The target was a DUF3465 domain-containing protein from Betaproteobacteria, possibly a single domain of it. Its binding site combined polar and aromatic side chains from strands, loops and helices.

Target sequence: MKKALIALFLLSPLVVFASEQSTCTTNKGAFLTGSVTTAPKFQAATQTIQGIQVSHTVMYIKADQDGKSYQVAMDNVYASDYVKNATSVPASLAALKAGTRVEVCGQKYSDGSGIHWVHNNCGETPTASAPNGWVKTIASSGSVGANLERSQAYCYLWN

The starting design was an 86-residue helical minibinder: DLERERRRANARRWRQLSERLDEIETRVRSNVDESDEANAAVLAELLNAERELSSVRNAKPPEPLKAMARIIERIKEEVARRIAAQ

In silico complex, binder last:
């Protein structure tokens, strides 16, 4: 009975996965889990908004859901360690090396080749075209890390 | 109040347009798929972006609107170059 009670207090990997999927659905996103296949790379901004160069960090994952490769486009301004107008990958995102297990919630590209909006929606009501998304690591234990794209410091850019 | 909600809705539409153009340009610059079908899909998405830009024209000053229009035209030019190069 003691071992069964201890097991009951720990969520199974399947229950944790289902909970994360359900949360992503409630936040109007598409949910992918997978392993990073190409390390994150900096992509220079094509938009400058109120003096901020809105750059990206791009990585690729092999999704567990369908075995396909997805480009993951992360907006650097939502990383908590983003430095204004830096031209390098924020350290928090650079840690997503090849082989890292991740889960993302966001908006898939219309052609199915990638996913973006993998960041918080700045407190707005989620919609399919503006989900409340995330990028999180998955530890070998199965525990899920915090949203790496959780900063709201630059939400004002779109006011 | 209702005015604050309207401003937030317009800001959300603007942000969605900005994020959509970023996604489209990231795909084009990454050369993920240069097929005729992919190019046609990008051009269709740009037409939708132009419609959305027009619908928010009274919510933003002219300078941001012109900057957004220039981004749309830049992507169109890149797709046109790809089509011409076969």
């Amino acid at each position: 009975m003691k071992k069964a009670l201890i097991a009951l207090f720990l969520l199974s990997p399947l229950v944790v996965f289902a909970s994360e999927q359900s949360t992503c659905t409630t936040n109007k996103g598409a949910f992918l889990t997978g392993s990073v296949t190409t390390a994150p790379k900096f992509q220079a901004a094509t938009q400058t908004i109120q003096g901020i160069q809105v750059s990206h960090t791009v990585m690729y994952i092999k999704a567990d859901q369908d075995g396909k490769s997805y480009q993951v486009a992360m907006d650097n301004v939502y990383a908590s360690d983003y430095v204004k107008n830096a031209t390098s990958v924020p350290a928090s995102l650079a840690a997503l090396k090849a082989g890292t297990r991740v889960e993302v919630c966001g908006q898939k590209y219309s052609d199915g080749s990638g996913i973006h909006w993998v960041h918080n929606n700045c407190g707005e009501t989620p919609t399919a075209s503006a989900p409340n998304g995330w990028v999180k690591t998955i530890a070998s234990s199965g525990s899920v890390g915090a949203n790496l794209e959780r900063s709201q410091a630059y939400c004002y850019l779109w006011n | 109040d209702l005015e604050r909600e309207r401003r937030r809705a317009n800001a959300r539409r603007w942000r969605q347009l900005s994020e959509r153009l970023d996604e489209i340009e990231t795909r084009v610059r990454s050369n993920v798929d240069e097929s005729d079908e992919a190019n046609a899909a990008v051009l269709a998405e740009l037409l939708n972006a132009e419609r959305e830009l027009s619908s928010v024209r009274n919510a933003k000053p002219p300078e941001p609107l012109k900057a957004m229009a220039r981004i749309i035209e830049r992507i169109k030019e890149e797709v046109a170059r790809r089509i011409a190069a076969q």

The binder's first helix ran from the target's Glu124 and Asn159, past Trp117, Trp158 and Gln47, to Tyr109 and Asp111. Each variant was made from, and compared with, the best design so far, called the reference. All structures and outcomes here were computed, so they are plausible predictions that no measurement has confirmed.

With R8A and R27S swapped in, the design ended up a far weaker predicted binder. Its Arg8 had formed a salt bridge with the target's Glu124, while its Arg27 had paired with Asp111 and rested against Tyr109. The variant could not be placed reliably, perhaps because it had lost charge pairing at both ends of the site.

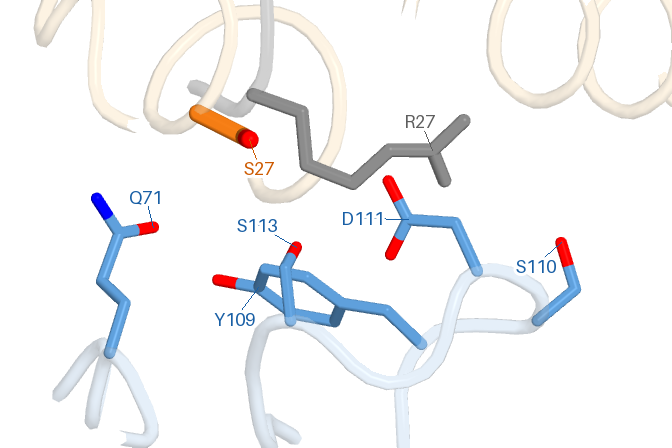
R27S, with the old side chain in gray, the new one in orange, and target residues including Tyr109 and Asp111 in blue. Only one of the repeated predictions is pictured each time, with dashes for its possible hydrogen bonds; the description keeps to bonds found in a majority of the models.

For A11S with L21M, the model expected binding to rise. The binder's Ser11 lay against the target's Asn159, as alanine had, and its Met21 only grazed Gln47, as leucine had. These contacts did not explain the gain. Both swaps were carried into the new reference.

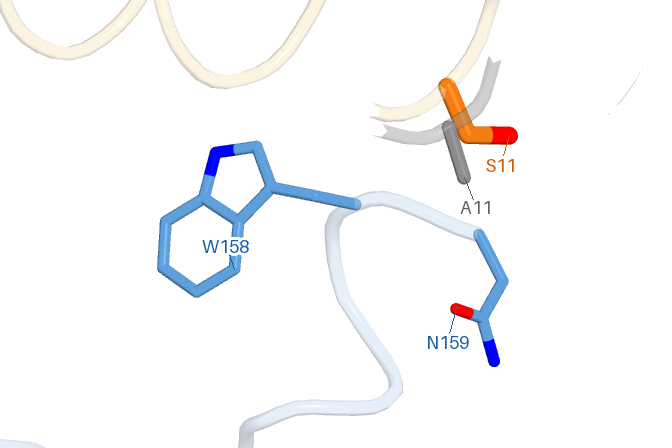
A11S beside the target's Trp158 and Asn159.

When R15H was introduced, predicted binding weakened. The binder's Arg15, on the first helix, had lain against the target's Trp117, Asn121, Cys122 and Trp158, hydrogen bonding to Tyr78 and the Asn121 backbone. The shorter histidine reached only the tryptophans and bonded to Trp158, while the binder's Ser18 lost its own bond to that residue. Losing arginine's polar partners may have been the cost.

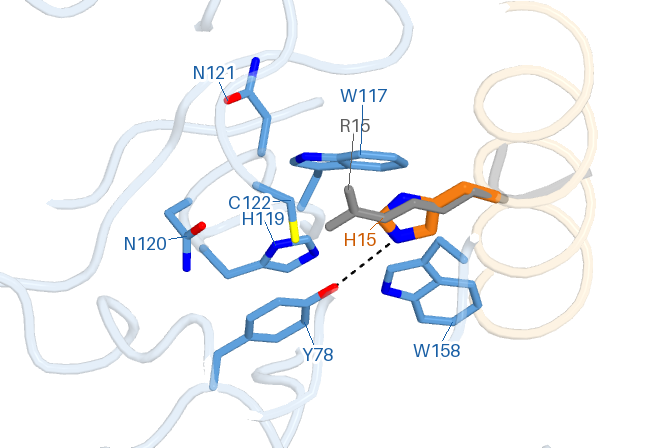
R15H among the target's Tyr78, Trp117, Asn121 and Trp158.

The computed effect of R27L with I71Y, judged against the reference, was a large reduction in binding. Leucine could not supply Arg27's charge to the target's Asp111, and tyrosine added bulk where the binder's third helix had touched the target's Gln47. No dependable bound structure emerged, and either swap could have been responsible.

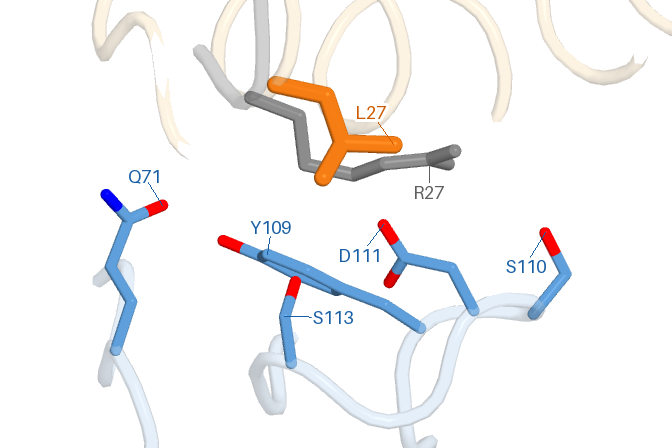
R27L near the target's Tyr109, Ser110 and Asp111.

Taken alone, the D22R variant was predicted to bind far less tightly. The binder's Asp22, midway along the interface, had hydrogen bonded to the target's Thr46 and Gln47 and sat against His56. With arginine there, the model found no convincing complex, suggesting that a long, positive side chain did not fit this spot.

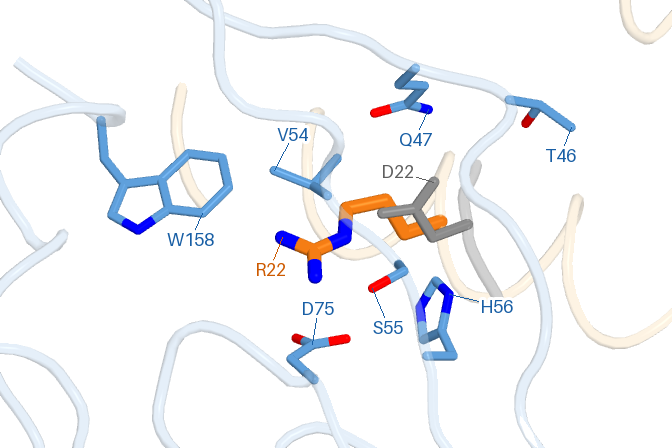
D22R with the target's Thr46, Gln47 and His56.

T26I, compared with the reference, produced tighter modelled binding. On the binder's first helix, Thr26 had touched and hydrogen bonded to the target's Gln43. Isoleucine gave up the bond but lay against both Gln43 and His56, so added nonpolar surface apparently outweighed the lost hydroxyl. The binder's Arg74 also gained a bond to the target's Thr46 backbone. This variant became the reference.

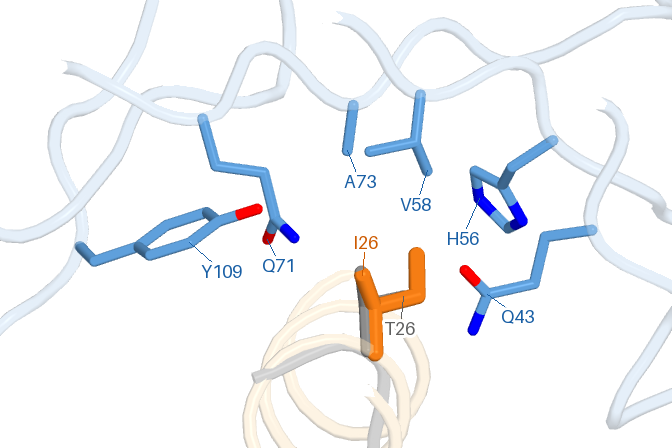
T26I near the target's Gln43, His56 and Val58.

With R12Q swapped in, predicted binding ended up about level with the reference. The binder's Arg12, early in the first helix, had formed a salt bridge with the target's Glu124, and glutamine kept the contact without the charge. That bridge seemed dispensable, perhaps because the binder's Arg8 could pair with the same glutamate. The swap was not kept.

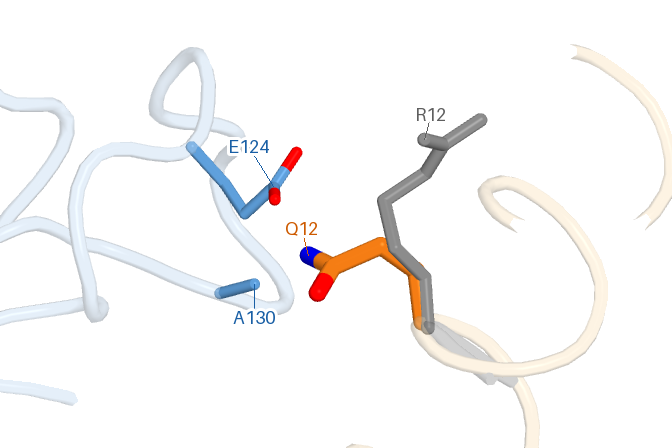
R12Q beside the target's Glu124 and Ala130.

For S11K with R74K, the model expected binding to fall sharply. The binder's Lys11 stayed against the target's Asn159 and added a salt bridge to Glu124. On the third helix, Lys74 touched the target's Thr46 but lacked arginine's bond to its backbone. Nearby, the binder's Asp22 lost its bond to Thr46 while Glu25 began bonding there. The new salt bridge evidently did not ensure a better interface.

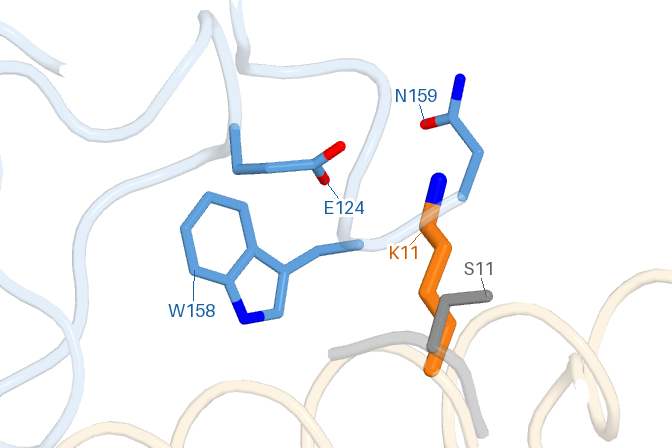
S11K with the target's Glu124, Trp158 and Asn159.

When R27Q and I71N were introduced, predicted binding weakened greatly. Glutamine removed the charge facing the target's Asp111, and asparagine replaced the nonpolar side chain that had leaned on the target's Gln47. The binder's position became too uncertain to read new contacts. Neutral polar residues had thus served this pair of positions no better than leucine and tyrosine.

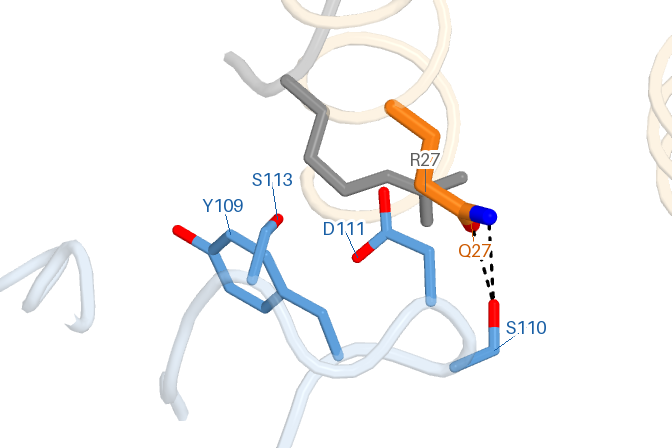
R27Q near the target's Tyr109 and Asp111.

The modelled effect of E19M with E25L was a large reduction in binding. On the binder's first helix, Glu19 had touched the target's Trp117 and hydrogen bonded to His119, while Glu25 had rested on Thr46. Glu19 also sat near the target's like-charged Asp75, so removing its charge might have brought relief. Yet no reliable complex was found, possibly because the histidine bond mattered more, although E25L could also have contributed.

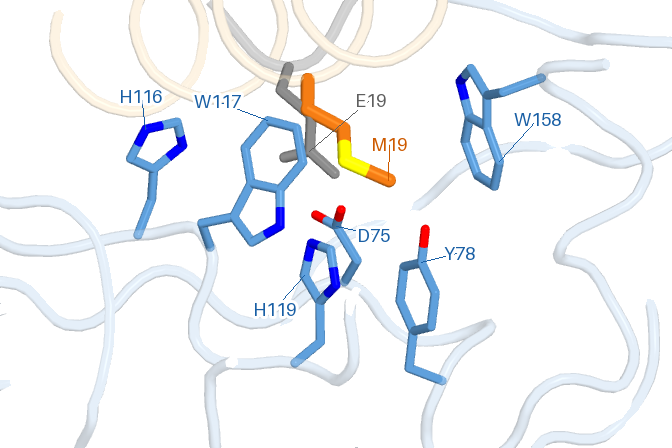
E19M among the target's Asp75, Trp117 and His119.

Taken as a whole, the variant with R12K and D22F was expected to bind less tightly. The binder's Lys12 scarcely reached the target's Glu124, losing the salt bridge. Its Phe22 lay against the target's Gln47, Val54, His56 and Trp158, but aspartate's hydrogen bonds vanished, as did those from the binder's Ser18 side chain. Since R12Q had been tolerated, the bulky ring was the likelier cause.

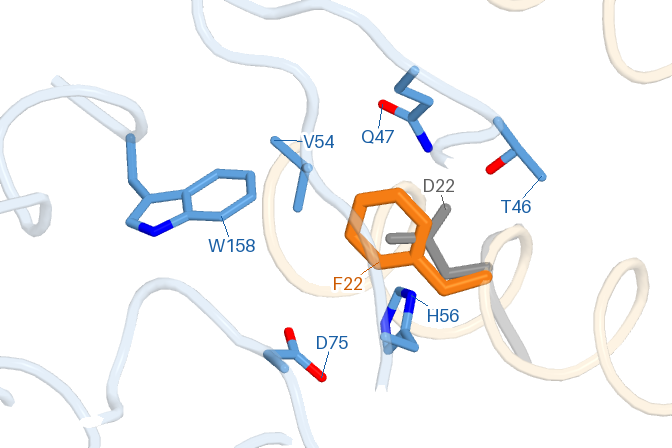
D22F with the target's Gln47, Val54, His56 and Trp158.

M68D, compared with the reference, produced far looser predicted binding. Met68, on the binder's third helix, had only brushed the target's Gln47, and aspartate made no lasting contact. The binder's Ser11, Arg15 and Ser18 all lost interactions too. So faint a direct contact hardly explained the result, but the new charge may have disturbed how the binder's helices fitted together.

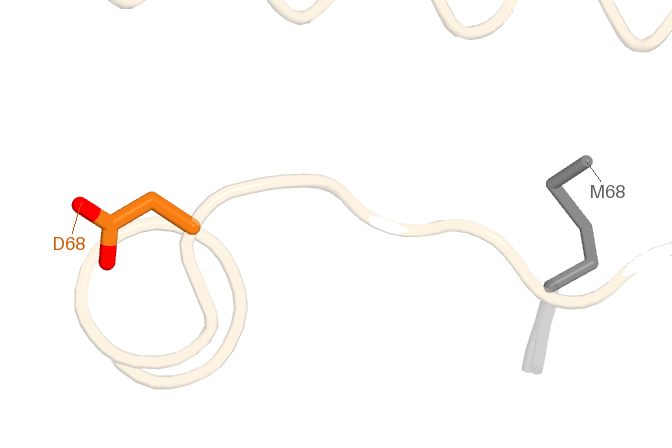
M68D, with the old binder laid onto the new pose and no target residue close enough to draw.

With R15N and R27N swapped in, the design ended up a much weaker binder in the model. Short, neutral asparagine was unlikely to reproduce either Arg15's reach across the target's tryptophans to Tyr78 or Arg27's salt bridge to Asp111. The variant had no trustworthy placement, and the effects of the swaps could not be separated.

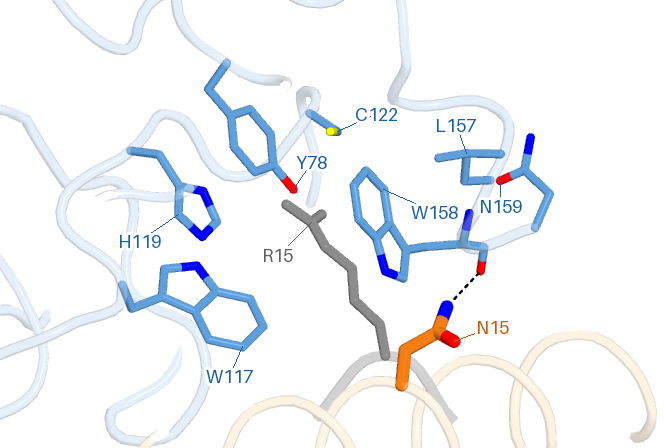
R15N among the target's Tyr78, Trp117 and Trp158.

For I26V with R29Q, the model expected binding to fall. The binder's Val26, though smaller than isoleucine, still touched the target's Gln43 and His56. A helical turn away, Gln29 bonded to the target's Gln43, whereas arginine had reached the Ala44 backbone. The binder's Asp22 and Arg74 also lost their bonds to the target's Thr46, so the shorter side chains may have seated this region less well.

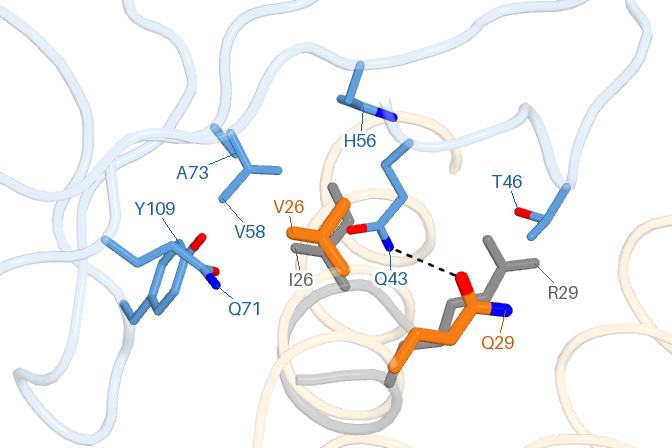
I26V and R29Q near the target's Gln43, Thr46 and His56.

When R15H was introduced again, now into the reference containing Ile26, predicted binding stayed about the same. Histidine lost arginine's contacts with the target's Asn120, Asn121 and Cys122 but remained against the tryptophans, and this time it kept the hydrogen bond to Tyr78. That bond might explain why the same swap cost less in this background. The reference retained Arg15.

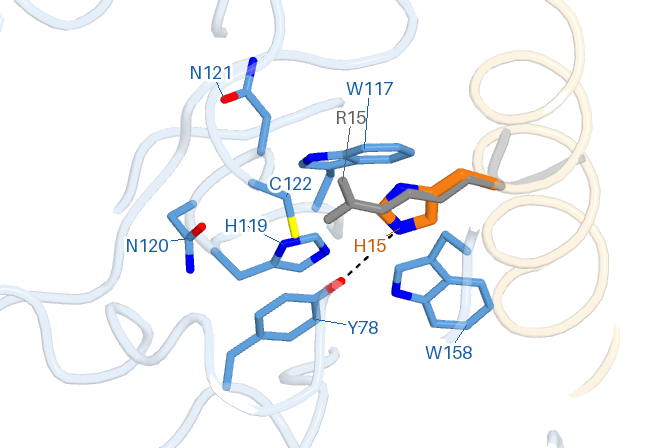
R15H with the target's Tyr78, Trp117, Asn120 and Trp158.

The computed effect of D22S with E23A, judged against the reference, was an improvement in binding. The binder's Ser22 kept a hydrogen bond to the target's Gln47 but let go of Thr46 and His56. Its Ala23 still touched the target's His116, without glutamate's bond to that residue or contact with Tyr109. Meanwhile the binder's Glu19 gained a bond to His116, and Ser18 settled against the target's Trp158. Smaller, uncharged side chains may have let the helix sit more comfortably, though neither swap was tested alone. Both entered the reference.

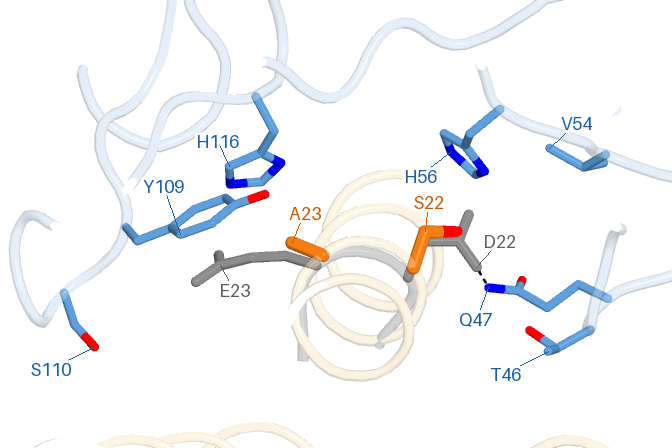
D22S and E23A near the target's Gln47, His56, Tyr109 and His116.

Taken together, R15H and Q16E gave a variant predicted to bind less tightly. The binder's His15 again held the target's Tyr78 and tryptophans while losing the loop from Asn120 to Cys122. Its Glu16 kept glutamine's contacts with the target's Trp117 and Ala130 and added a bond to Ser129. However, the binder's Ser11, Trp14 and Ser18 all lost interactions with Trp158, a possible reason why keeping the Tyr78 bond was not enough here.

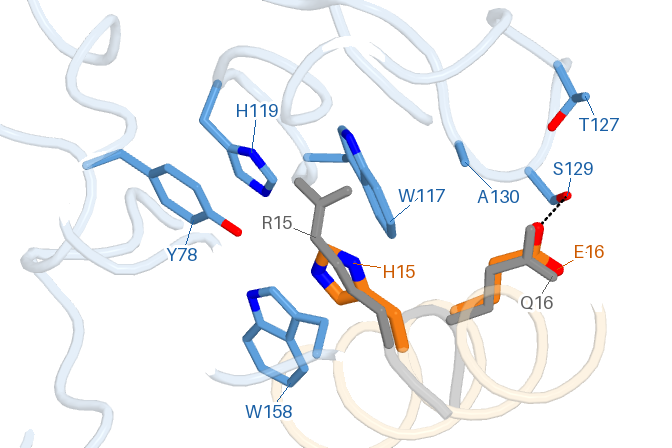
R15H and Q16E among the target's Tyr78, Trp117, Ser129 and Trp158.

E25W with R74L, compared with the reference, produced far looser modelled binding. The binder's Trp25 rested on the target's Thr46, as glutamate had, while Leu74 lost arginine's faint touch there. Packing increased elsewhere, but the binder's Ser18, Glu19 and Arg29 lost hydrogen bonds to the target's Trp158, His116 and Ala44, respectively. The added packing apparently could not repay those losses.

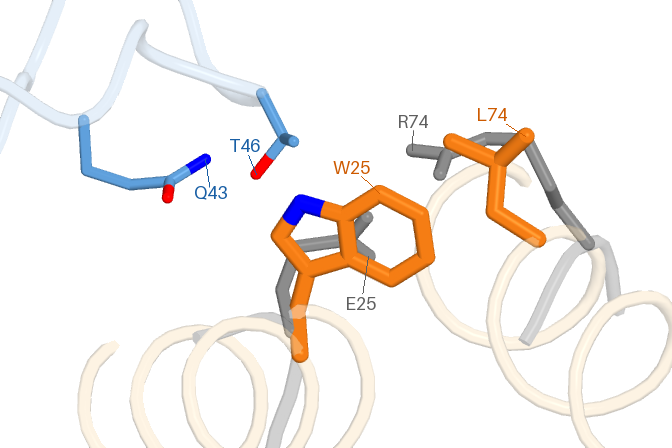
E25W and R74L beside the target's Gln43 and Thr46.

The best design overall carried A11S, L21M, D22S, E23A and T26I. It had a confidently modelled interface and was predicted to bind far better than the start.

Final sequence: DLERERRRANSRRWRQLSERMSAIEIRVRSNVDESDEANAAVLAELLNAERELSSVRNAKPPEPLKAMARIIERIKEEVARRIAAQ

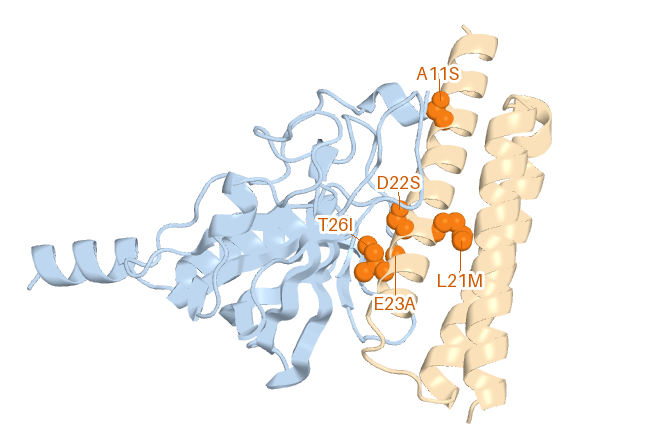
The final complex, with the target in pale blue, the binder in pale orange and the side chains that differ from the start as orange spheres.

The predictions favored a binder whose first helix carried the interface. Its Arg15 spanned the target's Trp117 and Trp158 and bonded to Tyr78 and the nearby loop backbone, with histidine matching it in only one background. Its Ser18 and Glu19 supplied polar partners for the target's Gln47, Trp158, His116 and His119. Small, neutral residues were favored as a pair at binder positions 22 and 23, as was nonpolar isoleucine at 26, against the target's Gln43 and His56. The binder's Arg27, facing the target's Asp111, appeared worth keeping, although it was only ever replaced alongside another swap, whereas the charge at binder position 12 seemed optional.

The predictions disfavored large side chains at binder position 22 and aspartate at 68. With less certainty about the individual causes, they also disfavored paired swaps that put hydrophobic residues at 19 or 25, or that replaced Ile71 or Arg74 on the binder's third helix.